User: The target is a putative adenylate kinase from Methanobacteriaceae.

Target sequence: MSVILITGTPGTGKTTVSKLLSQKLSIPLVAVNDLVEEKHLYHGYDPEKGYKEVDMEDLCHELETIIINFQKDGLIIEGHLAHFLENSDLIDCVVVLRARPDILIKRLSKRNWPESKVNENVEAEALDICTFEAVENHVNKVNEVDTTDLEVEDVVDLIIKIVNGEKHIPPGDVNFLEYMYKS

Starting minibinder sequence: GLEELEAKMEYYLKLLYELRAELREIVRSGDTSPETLRELKKVLGEYQEVAGFMFETLAQLREAIKRENQ

Predicted structure:
């Protein structure tokens, strides 16, 4: 066990969980959003739009380089794009954080985002999008953790059990499809 | 109209429930044979396609509701 991906829809608590996990396991943490900003990992140059869309090819290359340097000691990579790292052989464990859509909409509504952006992310959560994107690349390495009624410490303790091989939470038991009509 | 859009939503939701159940069964089987991985990717593609249709339909439904409430 060396490389852990923590992913999930924005607002599921990835950052807070990953920071505490990094402290408890004493291994480094890479936040994908920070890496993208630091290394300017955006699609080519467009003077009118600039470099606003993430360059996934460059991001995956940077992540692979970082993984090779830390794989013996362990590494946490967190971000809602983390599961798109295609080279699954570099990854030991993927954790998808889930949150009930009615809670997620309340959290995201505080972010000063357009209503459409909030709706798209809440709908993506209700549709299992992050989970199934992760499964597509990392089929048997994906664990799904419903954080709805858990404290951060409980989520981290659960992830440690997953990482140690004491627990496996395969995808499919967190089903929020009923929230697709709910405001 | 709104009734047509609502019927599409119900239809797509039913398909998503069925495809989701199929995905869950495949993933939990633990079978990583090439045949099963091909089946998994096929069903995932179907799920993603229906989800895309549902996203489009839901956006249309929300726009129609907004216009009726103005």
């Amino acid at each position: 066990m060396s490389v852990i991906l923590i992913t999930g829809t924005p607002g599921t608590g990835k950052t807070t969980v990953s920071k505490l996990l990094s402290q408890k396991l004493s291994i480094p943490l890479v936040a994908v959003n920070d890496l993208v900003e630091e290394k300017h990992l955006y699609h080519g140059y467009d003077p009118e739009k600039g470099y606003k869309e993430v360059d996934m090819e460059d991001l995956c290359h940077e992540l692979e380089t970082i993984i090779i340097n830390f794989q013996k000691d362990g590494l946490i990579i967190e971000g809602h794009l983390a599961h798109f790292l295609e080279n699954s052989d570099l990854i030991d464990c993927v954790v998808v954080l889930r949150a009930r859509p009615d809670i997620l909409i309340k959290r995201l509504s505080k972010r000063n985002w357009p209503e459409s952006k909030v709706n798209e992310n809440v709908e993506a959560e209700a549709l299992d999008i992050c989970t199934f994107e992760a499964v597509e690349n990392h089929v048997n390495k994906v664990n799904e953790v419903d954080t709805t009624d858990l404290e951060v410490e409980d989520v981290v303790d659960l992830i440690i059990k997953i990482v140690n091989g004491e627990k496996h939470i395969p995808p499919g038991d967190v089903n929020f499809l009923e929230y697709m009509y709910k405001s | 109209g709104l009734e047509e859009l609502e019927a599409k939503m119900e239809y797509y939701l039913k398909l998503l429930y069925e495809l989701r159940a199929e995905l869950r069964e495949i993933v939990r089987s633990g079978d990583t044979s090439p045949e099963t991985l091909r089946e998994l990717k096929k069903v995932l593609g179907e799920y993603q396609e229906v989800a895309g249709f549902m996203f489009e339909t839901l956006a249309q439904l929300r726009e129609a509701i907004k216009r009726e409430n103005q």

All structures and binding effects discussed here are predicted, not measured.

What does the binder mutation R20→L do?

Model: R20, on the binder's first helix, forms a salt bridge with target D128, hydrogen-bonds to the backbone of G172 and V174, and lies against G172, N175 and L177. With leucine, computed binding goes down sharply. No reliable bound arrangement emerges, probably because leucine can supply neither the charge nor the hydrogen bonds that suit this target loop. R20 stays.

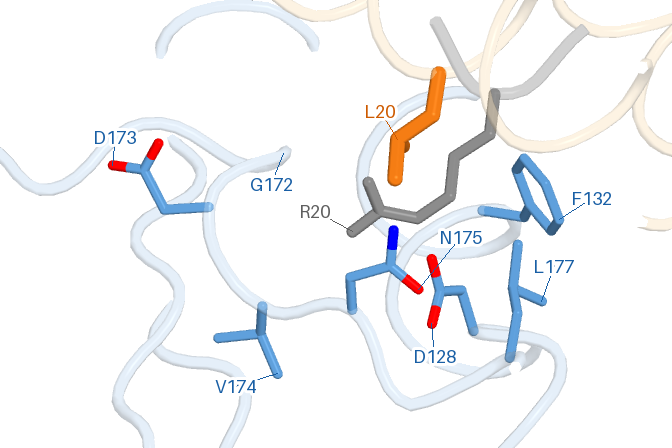
R20→L near target D128, G172 and V174, with the old side chain gray, the new one orange and target residues blue. The close-ups each come from a single predicted structure, whose polar contacts are dashed; the text follows the consensus of the predictions, so the two can differ.

User: What about M54→W?

Model: M54, on the binder's second helix, rests against target M180. The variant is far inferior to the starting design by the score. Its placement on the target is uncertain; the rigid tryptophan ring may not fit where flexible methionine does. The mutation is dropped.

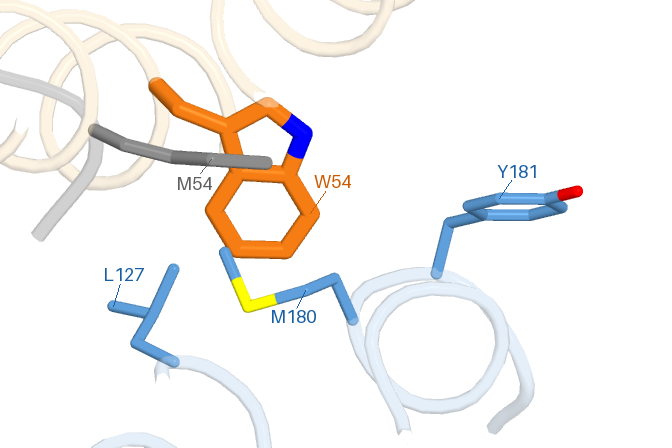
M54→W beside target L127, M180 and Y181.

User: How does R28→K fare?

Model: Binder R28 touches target P170, hydrogen-bonds to the backbone of P170 and P171, and pairs with D173. Computed binding is essentially unchanged. Lysine keeps only the D173 salt bridge, suggesting that arginine's other contacts are dispensable here. The starting sequence remains the best design so far.

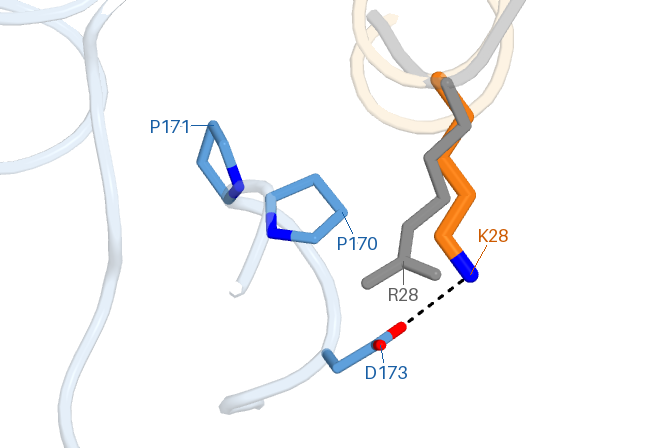
R28→K with target P170, P171 and D173.

User: And R24→I?

Model: Binder R24 contacts target G172 and forms a salt bridge with D173. This mutation is predicted to boost binding. Isoleucine gives up the salt bridge but nestles against target F132, P171 and G172, and covering that largely nonpolar patch appears to be worth more than the charge pair. This becomes the best design so far.

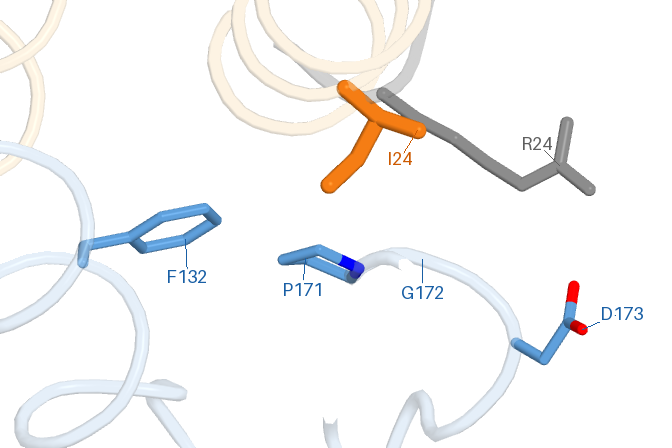
R24→I among target F132, P171, G172 and D173.

User: With I24 in place, what does Y47→H do?

Model: Binder Y47 hydrogen-bonds to the backbone of target L127 and leans on F132. Computed binding goes down steeply, and no dependable complex is predicted. Histidine is shorter and more polar, so it may fail both to reach that backbone and to cover F132. Y47 is retained.

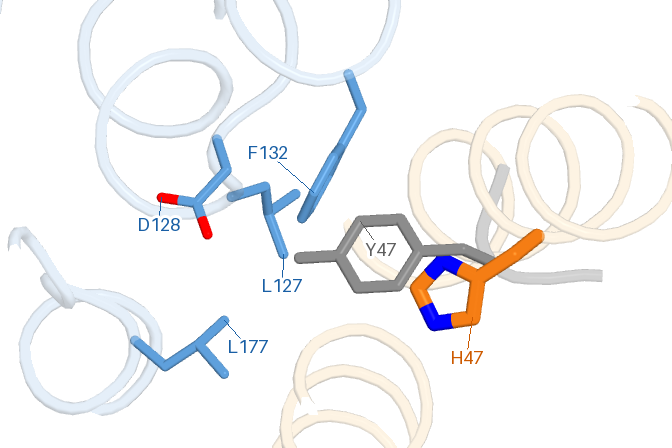
Y47→H near target L127, D128 and F132, with the variant laid onto the earlier design's pose.

User: What happens with E6→V and V27→H together?

Model: Binder E6 only grazes target Y181, while binder V27 sits against target V135 and P171. The pair is inferior by the score to the best design so far. The binder docks differently: V6 has no lasting contact, and H27 hydrogen-bonds to target E123 and touches M180. Histidine may fit the original site poorly, but the two effects cannot be separated. Neither mutation is kept.

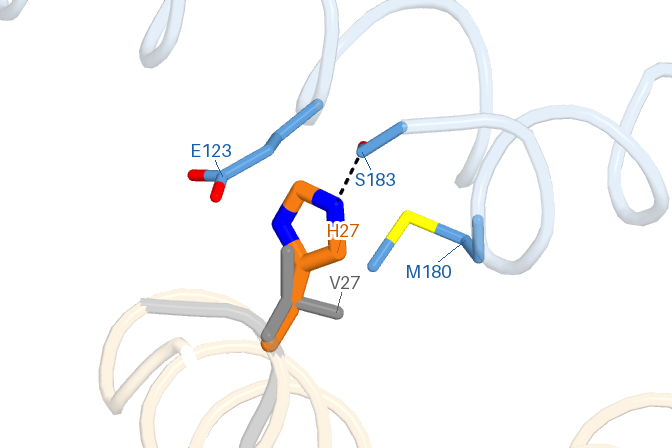
V27→H with target E123 and M180, the old binder laid onto the new pose.

User: How about R28→W with Y47→L?

Model: Binder R28 engages target P170, P171 and D173, and binder Y47 meets target F132 and the L127 backbone. Together the mutations are predicted to diminish binding greatly, leaving no trustworthy pose. Losing the tyrosine hydroxyl is a plausible cause, consistent with Y47→H, though the bulky tryptophan could also contribute. Both are discarded.

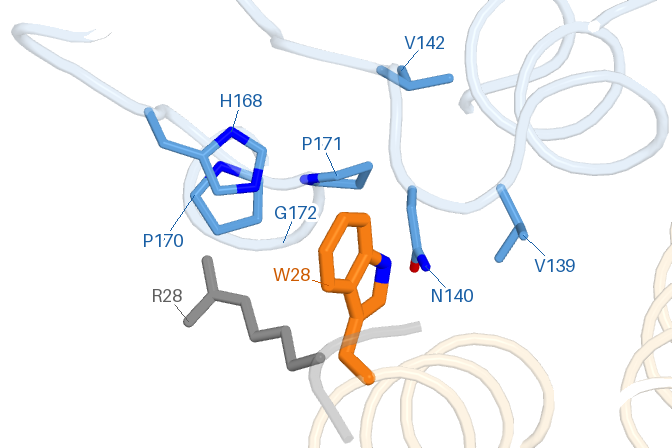
R28→W near target P170, P171 and G172, with the variant laid onto the earlier design's pose.

User: What do Y17→R and R20→I do?

Model: Binder Y17 touches target L177 and hydrogen-bonds to the E178 backbone. Binder R20 pairs with target D128, bonds to the G172 and V174 backbone, and also contacts F132, N175 and L177. Computed binding goes far down, and the binder cannot be placed with confidence. This echoes R20→L, again suggesting that a nonpolar residue is unsuitable there, although Y17→R may share the blame. Neither carries forward.

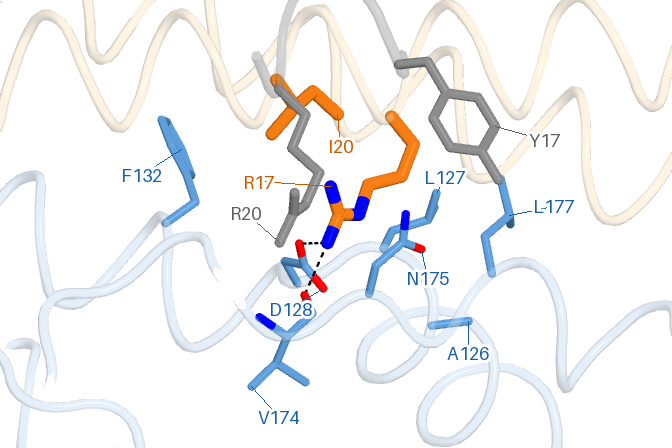
R20→I and Y17→R with target D128, F132, V174 and L177.

User: What about L23→I?

Model: Binder L23 lies against target F132. The variant is superior by the score. Isoleucine touches the same ring, while binder R20 stops packing against target G172, so the contacts do not explain the gain. The best design so far now carries I23 and I24.

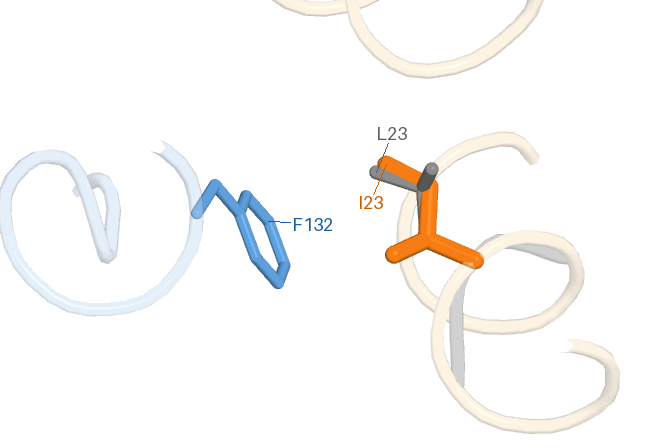
L23→I beside target F132.

User: And R28→F combined with L44→R?

Model: Binder R28 bonds to the backbone of target P170 and P171 and pairs with D173; binder L44 contacts target F132 and E136. This combination is predicted to diminish binding severely. F28 retains only contact with P170, while R44 touches target F132, E133 and E136, forming a salt bridge with the last. Binder I24, L58 and R62 lose their packing against target F132, E123 and N119, respectively. The new charge pair apparently cannot offset these scattered losses, and neither mutation is adopted.

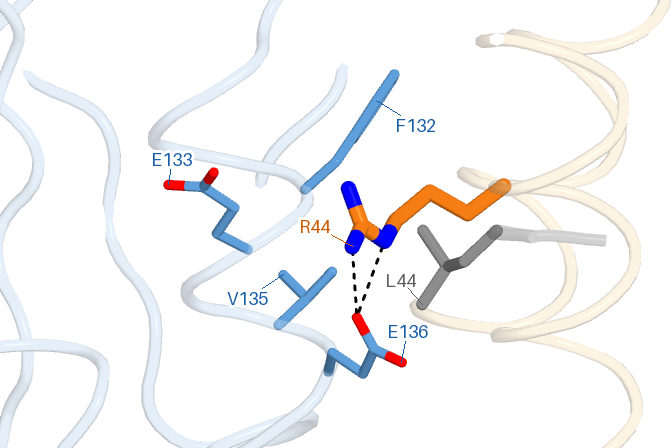
L44→R with target F132, E133, V135 and E136.

User: What comes of V27→L plus A51→K?

Model: Binder V27 contacts target V135 and P171, and binder A51 just brushes target L127. By the score, the variant is markedly inferior. L27 keeps the same partners, K51 reaches target L127 and I129, and binder M54 also meets L127. However, binder E10, L16 and L40 lose contact with target Y181, L177 and V139, respectively. Either larger side chain might prevent the helices from seating closely. V27 and A51 stay.

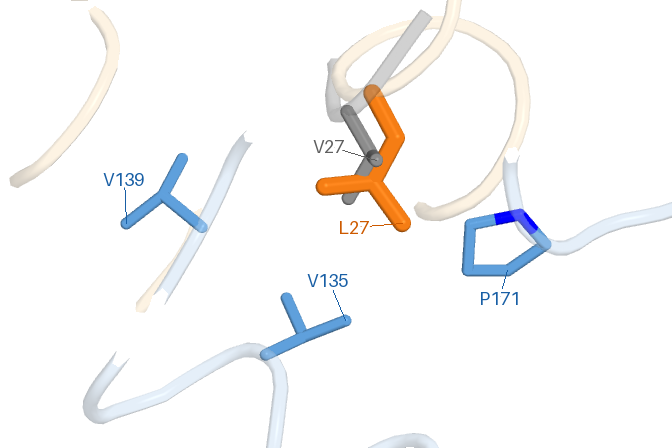
V27→L near target V135, V139 and P171.

User: How do Q48→F and F55→R fare?

Model: Binder Q48 has no consistent partner, while binder F55 rests on target E123 and L127. Computed binding goes up. F48 covers target I129, F132 and E133. R55 still touches target L127, forms a salt bridge with E123 and hydrogen-bonds to the E120 backbone. Elsewhere, binder R20 regains its packing against target G172, and binder Y17 loses its bond to target E178. Added nonpolar burial and better charge matching could both help, though neither is isolated. Both mutations join the best design so far.

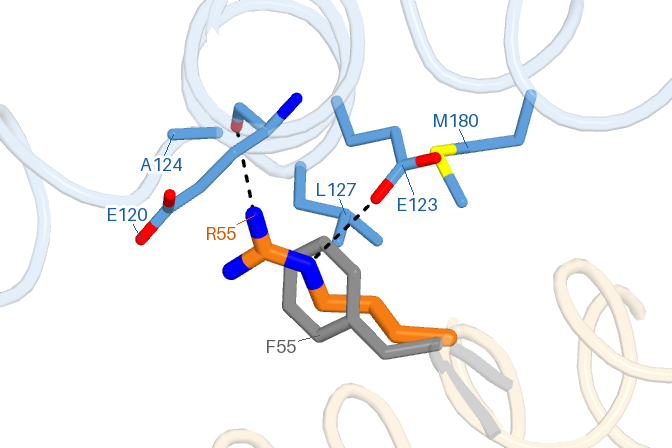
F55→R with target E120, E123 and L127.

User: What does V27→D do to that design?

Model: Binder V27 still lies against target V135 and P171. Computed binding holds about level. Aspartate keeps V135 and hydrogen-bonds to the target N140 backbone, and binder T32 picks up target V139. Meanwhile, binder I24 loses target F132 and P171, and binder R28 loses its bond to the target P170 backbone. Gains and losses may cancel, and valine is kept.

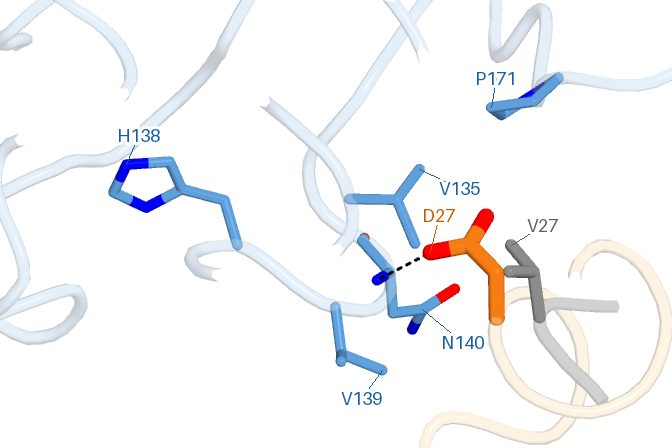
V27→D among target V135, V139, N140 and P171.

User: And E10→N?

Model: Binder E10 touches target Y181. The variant is comparable by the score. Asparagine maintains that contact, so the negative charge seems unnecessary. Binder Y17 recovers its bond to the target E178 backbone and binder L61 meets Y181, without evident benefit. E10 remains.

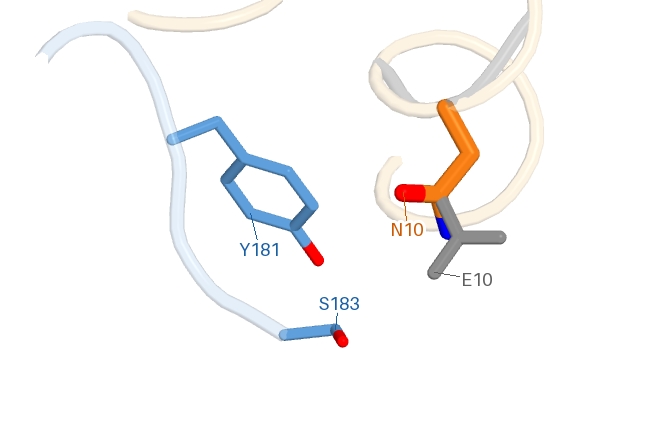
E10→N beside target Y181 and S183.

User: What about R20→K with R55→M?

Model: Binder R20 pairs with target D128, bonds to the G172 and V174 backbone, and contacts F132, N175 and L177. Binder R55 engages target E120, E123 and L127. Little change in binding is predicted. K20 preserves the D128 salt bridge, the V174 hydrogen bond and the F132 contact, which may explain why lysine is tolerated where the leucine and isoleucine variants fare badly. M55 lies along E120, E123 and L127 without polar bonds, hinting that charge is optional at position 55. Both arginines stay.

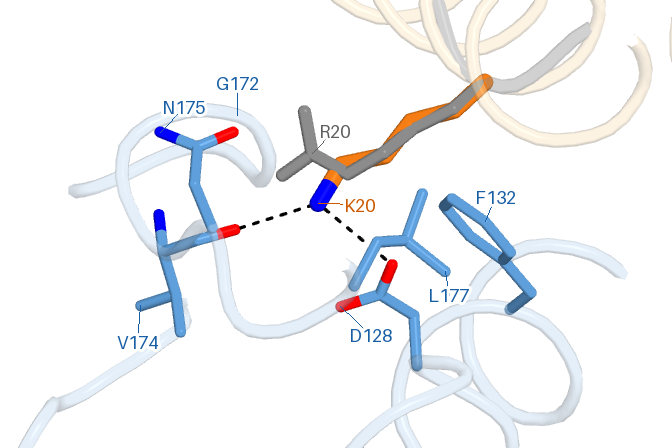
R20→K with target D128, F132, G172 and V174.

User: How does L61→K do?

Model: Binder L61 makes only glancing contact with target Y181. Computed binding hardly moves. Lysine finds no regular partner, so this position probably lies at the fringe of the interface. The mutation is not carried forward.

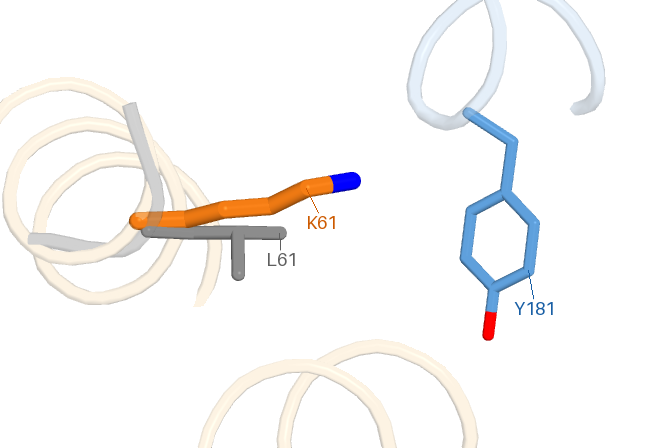
L61→K near target Y181.

User: And T32→Q?

Model: T32, in the loop between the binder's helices, touches target N140. By the score, the variant is on a par with the best design so far. Glutamine touches N140 too, suggesting that either polar side chain serves. T32 stays.

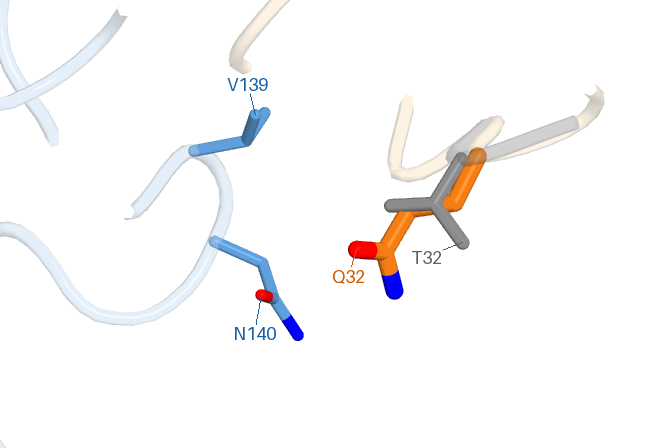
T32→Q beside target V139 and N140.

User: Which design is best overall?

Model: It is the one combining L23→I, R24→I, Q48→F and F55→R. Its computed binding is far above that of the start, and its interface is predicted with confidence.

Final sequence: GLEELEAKMEYYLKLLYELRAEIIEIVRSGDTSPETLRELKKVLGEYFEVAGFMRETLAQLREAIKRENQ

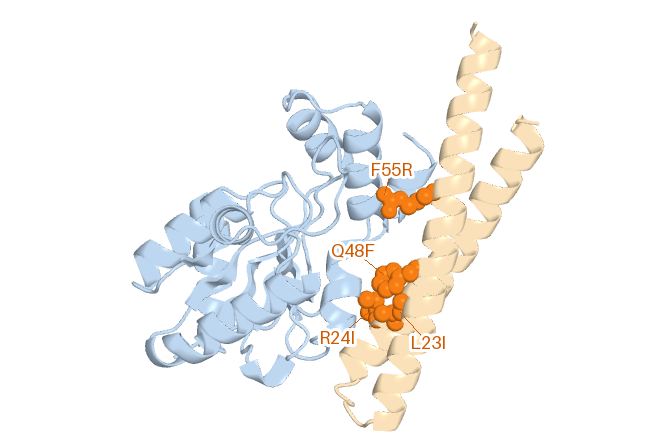
The whole final complex, with the target pale blue, the binder pale orange and side chains that differ from the start as orange spheres.

User: What does this target want from a binder?

Model: The predictions favor a long, positively charged side chain at binder position 20, reaching target D128 and the backbone around V174. They also favor nonpolar coverage of target F132 and its surroundings by binder I23, I24, L44, Y47 and F48, with Y47 also bonding to the target L127 backbone. F48 is only assessed alongside R55, so its own contribution is inferred.

At binder position 55, arginine complements target E123, although methionine is tolerated alongside K20. Position 28 accepts arginine or lysine opposite target D173. Binder L13, L16 and Y17 cover target L177, and binder L37 and L40 cover target V139, though none is varied alone. Positions 10, 32 and 61 appear more forgiving.

The predictions argue against a nonpolar residue at position 20, histidine at 47 and tryptophan at 54. Aromatics at 28, arginine at 17 or 44, leucine at 47, histidine or leucine at 27 and lysine at 51 also warrant caution, though that evidence comes only from paired mutations.